Mutating a nanobody against a colicin D immunity protein

The target is a colicin D immunity protein domain-containing protein from the Chryseobacterium group, possibly a single domain of it.

Target sequence: MNITRRELINICNRFLDDKISKEEIIHFATSVMFDDEDKYECEDEIVEEILAQWDNVHTQSKINTNSIKLLRNALLKMEL

Starting nanobody, numbered sequentially along the chain: QVQLQESGGGLVQAGGSLRLSCAASGTIGKIILSGWYRQAPGKERELVAGIEANGSTNYADSVKGRFTISRDNAKNTVYLQMNSLKPEDTAVYYCAVRTREYRGGYRWKWYWGQGTQVTVSS

Computed backbone of the complex, before any changes:
Amino acid sequence: MNITRRELINICNRFLDDKISKEEIIHFATSVMFDDEDKYECEDEIVEEILAQWDNVHTQSKINTNSIKLLRNALLKMEL
Amino acid sequence: QVQLQESGGGLVQAGGSLRLSCAASGTIGKIILSGWYRQAPGKERELVAGIEANGSTNYADSVKGRFTISRDNAKNTVYLQMNSLKPEDTAVYYCAVRTREYRGGYRWKWYWGQGTQVTVSS
Repeated sequence: MNITRRELINICNRFLDDKISKEEIIHFATSVMFDDEDKYECEDEIVEEILAQWDNVHTQSKINTNSIKLLRNALLKMEL
Repeated sequence: QVQLQESGGGLVQAGGSLRLSCAASGTIGKIILSGWYRQAPGKERELVAGIEANGSTNYADSVKGRFTISRDNAKNTVYLQMNSLKPEDTAVYYCAVRTREYRGGYRWKWYWGQGTQVTVSS
């Protein structure tokens, strides 16, 4: 599965809609980064950096409503 | 391309310690994480400890407080200090590195060591 900006936008929207928790975002990022079965791929450096921030204990405080909204909006602009 | 050279495995009594080393060479791209996985006979391979380029570390619950991953960036070497070893830690330990490399776009790629046996006797 290739993890794209669209997939991250979808995750951001689900978080803002209270469909998934902060802990679920963290678990997803960890699962992707340490996937030793090559289930996931990433071809986008921006996506890679975001996943690394979600998986980093020093930056996980950025998984909150205001920051995720800013991130989602920034990702939407790049898609245009 | 990345080549990995592992060292430090062996036989040790329960309660003992071992230090594993993994030296990476030939890297032109970016190493995004380094780590240790282990596989015991009849079991699936599992993450033991990982360290990302940003310094974040991850540990299996079964080794937290006993094992410590560290990295020497000047030597491109990652270490696993294993203390208070238990018979349950007996496995083949694999050094692993995940890189970002260019091949018609940026791609993630795993490189694996050959594995080193760690045996903890009771």

All structures and effects described here come from computation, and none has been measured in an experiment.

What does W108M, in the nanobody's CDR3, do to the starting design? It is predicted to impair binding. The tryptophan packs against target V32, M33, E41, C42 and E48 and hydrogen-bonds to E48. With methionine, no reliable complex emerges, perhaps because a flexible chain supplies neither the broad ring nor its NH donor. The starting design remains the current lead.

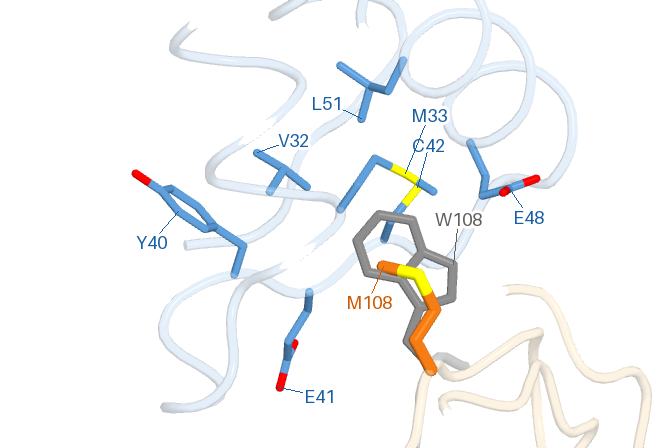
W108M is shown with the old side chain in gray, the new one in orange and target residues, including V32, M33, C42 and E48, in blue. Throughout, dashed lines are the polar contacts of just the one model drawn; the text goes by what most predictions agree on, which may be fewer bonds.

How does S56R, in CDR2, fare? This mutation is expected to hurt and is not kept. The serine hydrogen-bonds to the backbone of target D55 and rests against target N56. The arginine design cannot be placed with confidence. A positive charge near an aspartate looks attractive, but there may be too little room for so long a side chain.

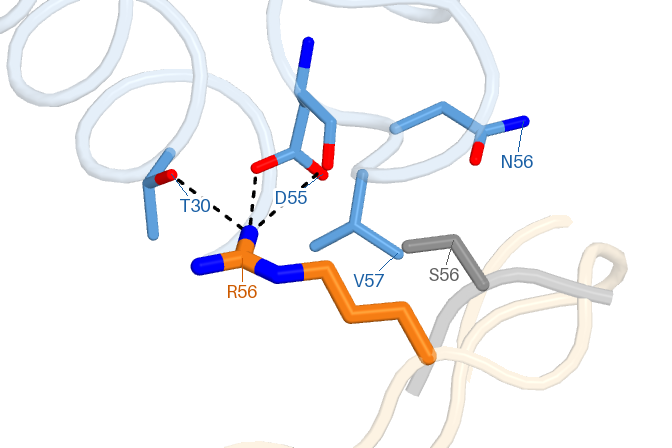
S56R is shown with target T30, D55, N56 and V57.

What happens when G50Y in CDR2 is combined with Y106T in CDR3? The pair is predicted to impair binding, so the current lead stands. Nanobody G50 only grazes target F34, while Y106 lies against target E43 and E45. One mutation adds a ring where there was no side chain, and the other removes a ring. The resulting binding mode is uncertain, and neither mutation can be blamed separately.

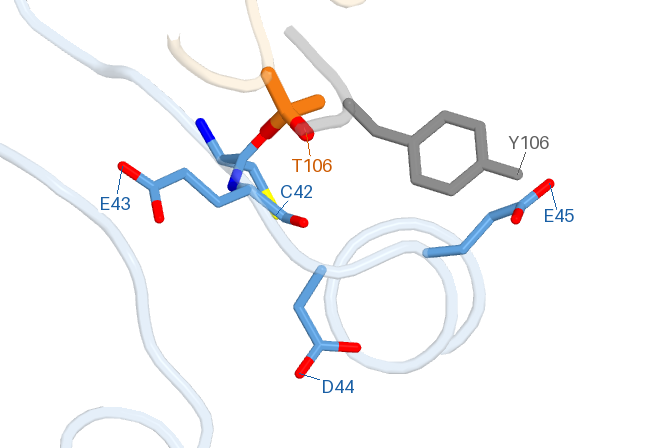
Y106T is shown with target C42, E43, D44 and E45.

What is the effect of W108F in CDR3? It is expected to hurt, and the tryptophan stays. Phenylalanine is aromatic, but it covers less of the surface around target V32, M33 and C42 and cannot donate a hydrogen bond to target E48. No dependable pose is found, which suggests that an aromatic ring alone is not enough here.

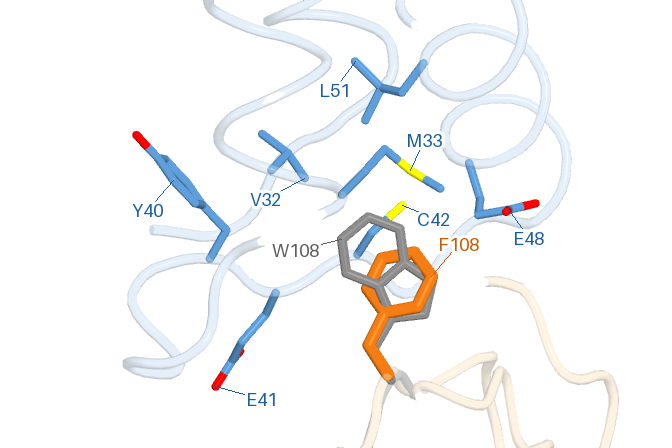
W108F is shown with target V32, M33, C42, E48 and L51.

What about Y106H together with W108F, both in CDR3? Binding is predicted to be impaired relative to the current lead, which is retained. The mutations replace the tyrosine lying on target E43 and E45 and the tryptophan bonded to target E48, and the complex is left undefined. W108F is unfavorable by itself, so this design shows only that the histidine does not rescue it.

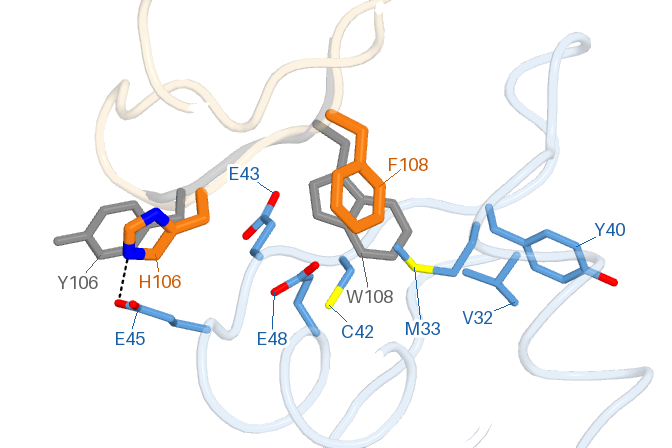
Y106H and W108F are shown with target V32, M33, E43, E45 and E48.

How does R100H, in CDR3, compare with the current lead? It is expected to hurt and is set aside. The arginine packs against target E45 and E48 and forms salt bridges with them. Histidine is shorter and mostly uncharged at neutral pH, so it is probably a poor partner for these glutamates, although the modelled arrangement is too uncertain to show this directly.

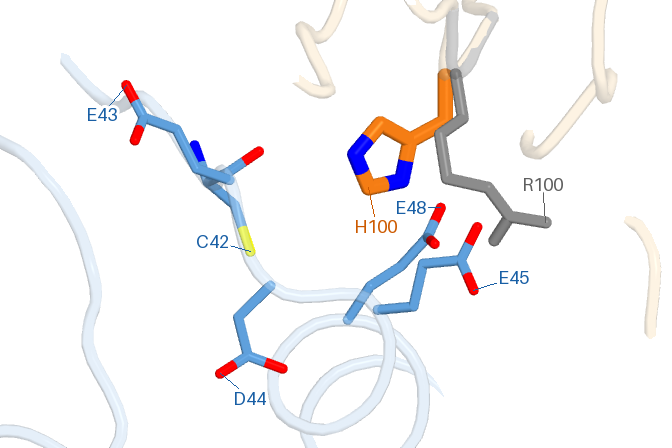
R100H is shown with target E43, D44, E45 and E48.

What follows from L33W in CDR1? The mutation is predicted to impair binding, and leucine is kept. Nanobody L33 sits against target M33 and F34, a hydrophobic patch on a largely acidic face. Tryptophan is also hydrophobic but much bulkier, and it yields no trustworthy complex. The site may have room only for a medium-sized side chain.

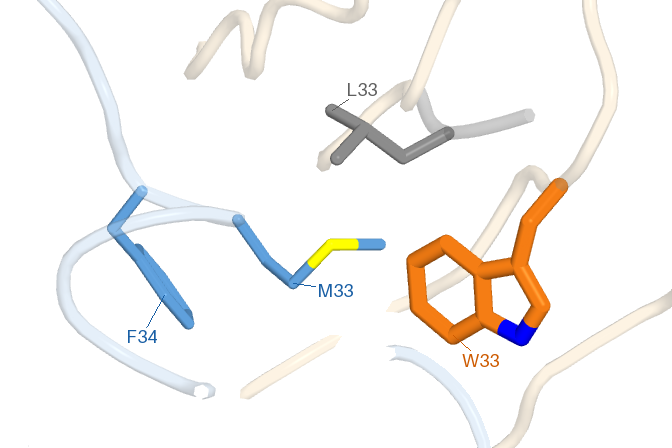
L33W is shown with target M33 and F34.

What does S56G do in CDR2? It is expected to help. The serine's hydrogen bond to the backbone of target D55 disappears, and the glycine makes only faint contact with target N56. Nearby, however, nanobody E52 now packs against target D55, and nanobody N54 hydrogen-bonds to target N56. Removing the side chain may let the loop settle closer, an idea that also fits the arginine result. This design becomes the current lead.

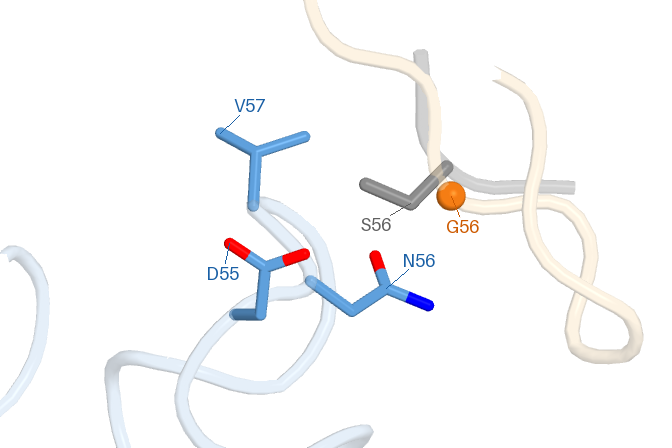
S56G is shown with target D55, N56 and V57.

How does L33N, in CDR1, affect the current lead? It is predicted to impair binding and is not carried forward. The asparagine still touches target F34 but trades leucine's packing on target M33 for a hydrogen bond to that residue's backbone. Elsewhere, nanobody K30 and R107 gain salt bridges with target E48 and E43, respectively, while nanobody N58 loses its packing on target F34 and W110 its packing on target D36. The added polar contacts apparently do not make up for the lost packing.

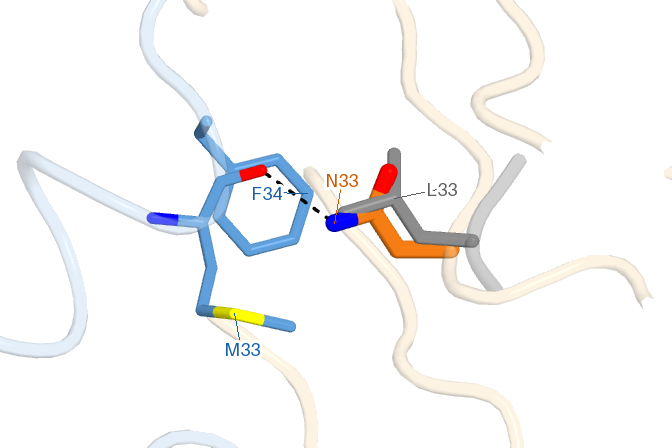
L33N is shown with target M33 and F34.

What comes of R98F in CDR3? It is expected to hurt greatly, and the current lead is unchanged. The arginine hydrogen-bonds to the backbone of target V32 and M33, near the end of a helix, where free carbonyl oxygens tend to need donors. Phenylalanine has no donor to offer, a likely reason why this design has no well-defined pose.

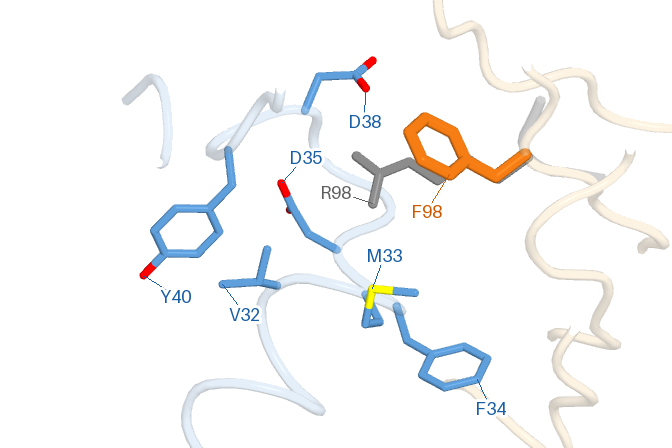
R98F, laid onto the earlier design's pose, is shown with target V32, M33, F34 and Y40.

How does N58I, in CDR2, perform? It is predicted to impair binding severely and is dropped. In the current lead, the asparagine packs against target F34 and hydrogen-bonds to target D55. Isoleucine could suit the phenylalanine, but it cannot bond to the aspartate. The prediction settles on no clear complex, suggesting that this position needs a polar group as well as packing.

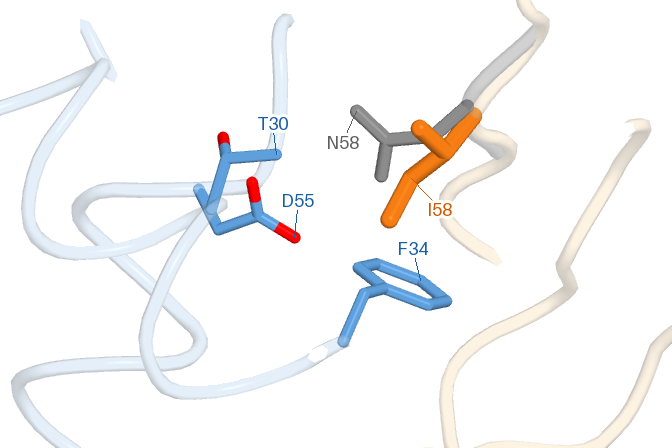
N58I, laid onto the earlier design's pose, is shown with target T30, F34 and D55.

What is the result of G56L in CDR2? It is expected to hurt a great deal, so glycine stays. The glycine just brushes target N56, and with leucine the nanobody cannot be positioned reliably. Both arginine and leucine fare poorly here despite their different chemistry, while glycine improves on serine. Limited space or a need for backbone freedom would account for the whole series.

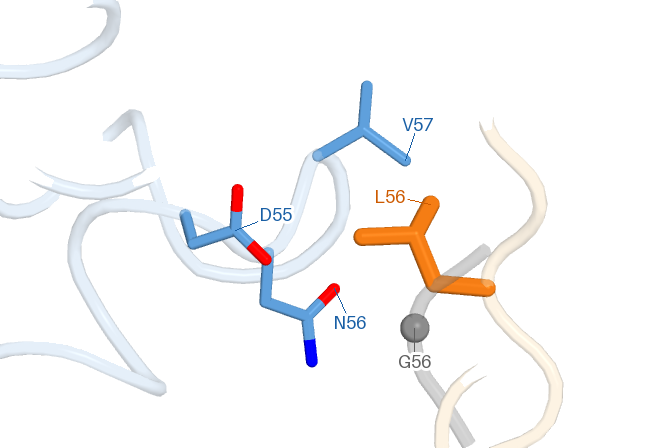
G56L is shown with target D55, N56 and V57.

What happens with N58D in CDR2 and Y106V in CDR3 together? The combination is predicted to impair binding sharply and is discarded. Aspartate would replace the nanobody's hydrogen-bond donor to target D55 with a like charge. Valine removes a tyrosine that, in the current lead, lies along target C42, E43, D44 and E45 and hydrogen-bonds to E48. Charge repulsion is a plausible cause, but the pose is unresolved and the two effects cannot be separated.

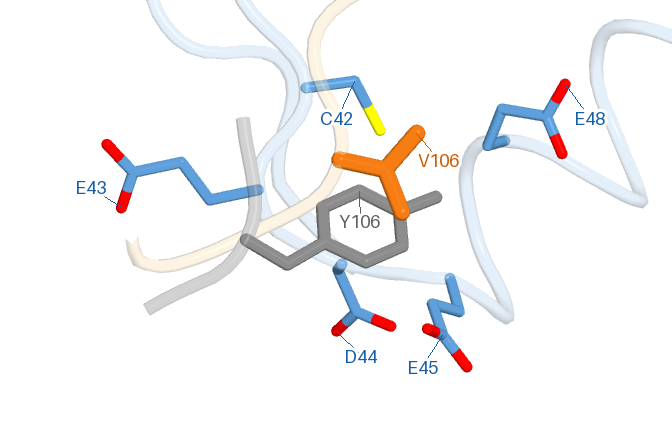
Y106V is shown with target C42, E43, D44, E45 and E48.

How does W108Y, in CDR3, turn out? It is expected to hurt substantially, and tryptophan is again retained. In the current lead, the indole packs against target V32, M33, C42 and E48 and hydrogen-bonds to E48. Tyrosine has both a ring and a donor, yet it gives no convincing complex. Taken with methionine and phenylalanine, this suggests that the site depends on the indole's particular shape and the placement of its NH.

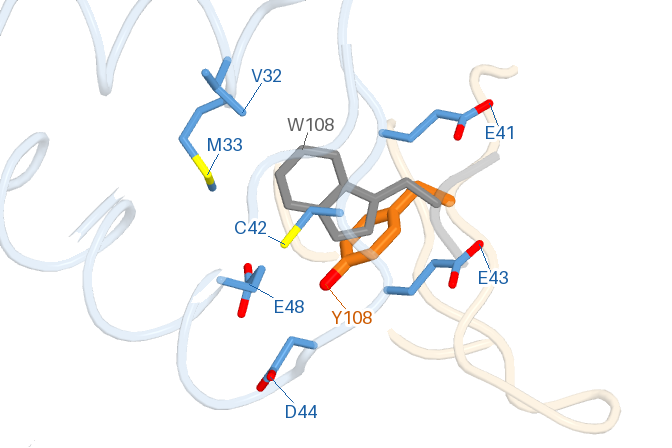
W108Y is shown with target V32, M33, C42 and E48.

What do N58H in CDR2 and Y106P in CDR3 do as a pair? They are predicted to improve binding greatly. The histidine keeps the packing on target F34 and the hydrogen bond to target D55, and it also packs against D55 and bonds to its backbone. The proline touches only target E43, giving up the tyrosine's wider contact and its bond to E48. Meanwhile, nanobody R100 gains hydrogen bonds to the backbone of target C42 and E43, and nanobody K30 forms a salt bridge with target E48.

Histidine may suit its site by combining a flat ring with a donor, and proline may stiffen CDR3 in a shape that brings R100 closer. Neither is tested alone, so the credit belongs to the pair. Both are carried into the current lead.

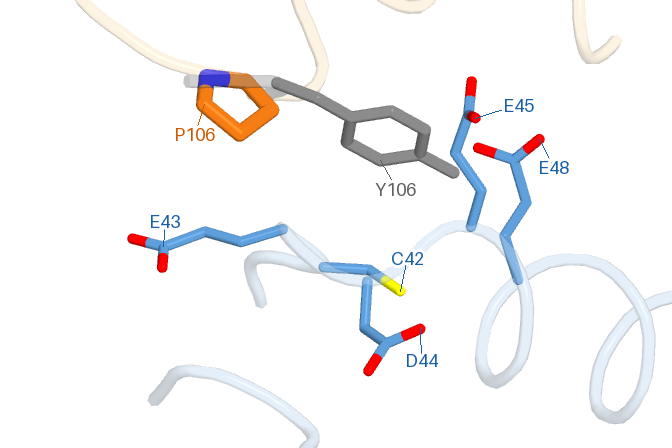
Y106P is shown with target C42, E43, D44, E45 and E48.

What is the effect of R100K in CDR3? It is expected to hurt markedly and is not adopted. Lysine keeps the packing and salt bridge with target E48 but loses the arginine's contacts with target E45 and its hydrogen bonds to the backbone of C42 and E43. Nanobody I32 also loses its packing on target E48. Positive charge alone seems insufficient: arginine's broad guanidinium group can engage several acceptors at once in a way that neither lysine nor histidine appears to match.

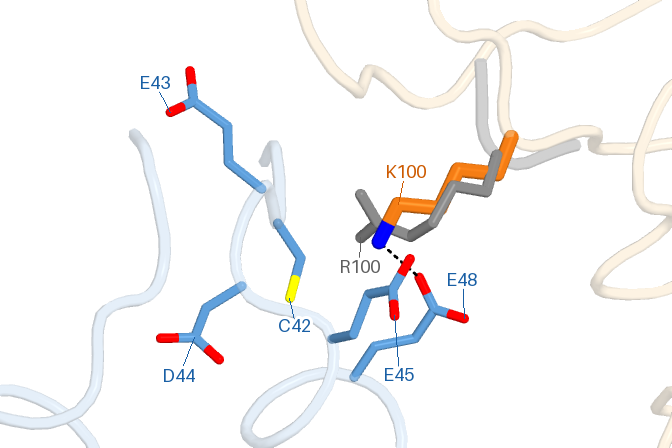
R100K is shown with target C42, E43, E45 and E48.

How does E52T, in CDR2, compare? The mutation is predicted to improve binding. The glutamate packs against target F34 and D55, which puts its negative charge close to that of the aspartate. Threonine keeps the F34 contact and removes the like charge. Nanobody H58 loses its hydrogen bond to the backbone of target D55, and R100 loses its packing on target E48, but relief of the repulsion probably outweighs these losses. This design takes over as the current lead.

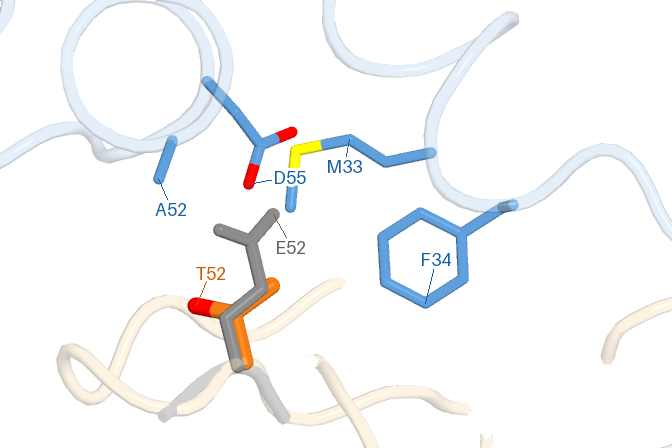
E52T is shown with target M33, F34, A52 and D55.

What happens when I32V in CDR1 is joined by G50Q in CDR2? The pair is expected to hurt severely, leaving the current lead in place. Valine shortens a side chain that packs against target E48, and glutamine adds bulk where glycine scarcely reaches target F34. No credible pose results. Both designs that enlarge nanobody G50 do poorly, which hints at crowding, but each carries a second mutation that could be responsible.

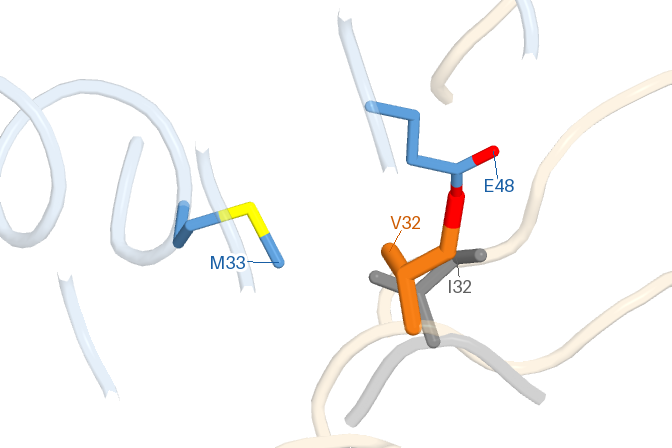
I32V is shown with target M33 and E48.

What does R98Y do in CDR3? It is predicted to impair binding greatly and is rejected. In the current lead, the arginine hydrogen-bonds to the backbone of target V32, M33 and Y40. Tyrosine has a hydroxyl, but like phenylalanine it leaves the complex uncertain. A rigid ring probably cannot reproduce the reach and spread of arginine's donors.

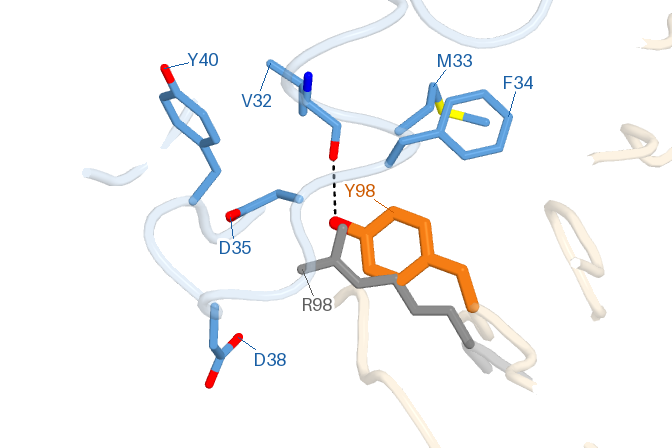
R98Y is shown with target V32, M33, F34 and Y40.

The best design overall carries E52T, S56G, N58H and Y106P. It is predicted to bind far better than the starting nanobody, and its interface is modelled with confidence.

Final sequence: QVQLQESGGGLVQAGGSLRLSCAASGTIGKIILSGWYRQAPGKERELVAGITANGGTHYADSVKGRFTISRDNAKNTVYLQMNSLKPEDTAVYYCAVRTREYRGGPRWKWYWGQGTQVTVSS

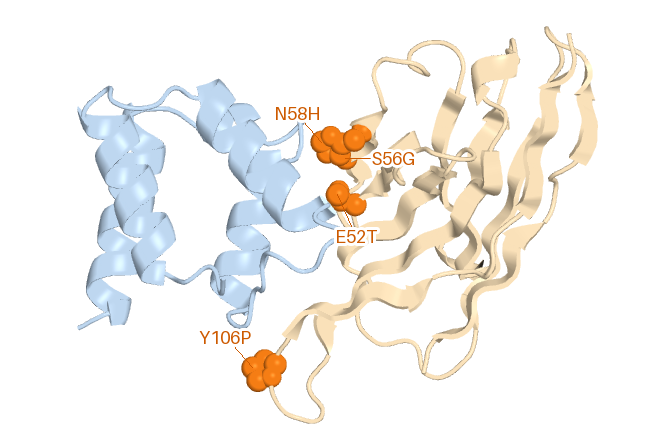
The whole final complex is shown with the target in pale blue, the nanobody in pale orange and the side chains that differ from the start as orange spheres.

The predictions favor a binder that covers the target's hydrophobic V32, M33 and F34 and offers hydrogen-bond donors and positive charge to the acidic groups and backbone around them. Nanobody CDR3 carries much of this load. Position 108 calls for tryptophan, which spans target V32, M33, C42 and L51 and bonds to E48. Position 98 calls for arginine to engage the backbone of target V32, M33 and Y40. Position 100 also calls for arginine, which bonds to the backbone of target C42 and E43 and pairs with E48. Proline at nanobody position 106 is favored in combination with histidine at 58, whose ring packs on target F34 while bonding to D55.

Elsewhere on the nanobody, the predictions favor medium-sized, hydrophobic leucine at 33, small, neutral threonine at 52 and glycine at 56. Keeping glycine at 50 is the cautious choice. Nanobody Y37, R45, L47, W110 and W112 contact the target stretch from F34 to D36, but they are never mutated, so their importance is untested. The modelled results argue against negative charge near target D55, bulky side chains at nanobody positions 33 and 56, a polar substitute for L33, and replacements for R98, R100 or W108, even ones as conservative as R100K or W108Y.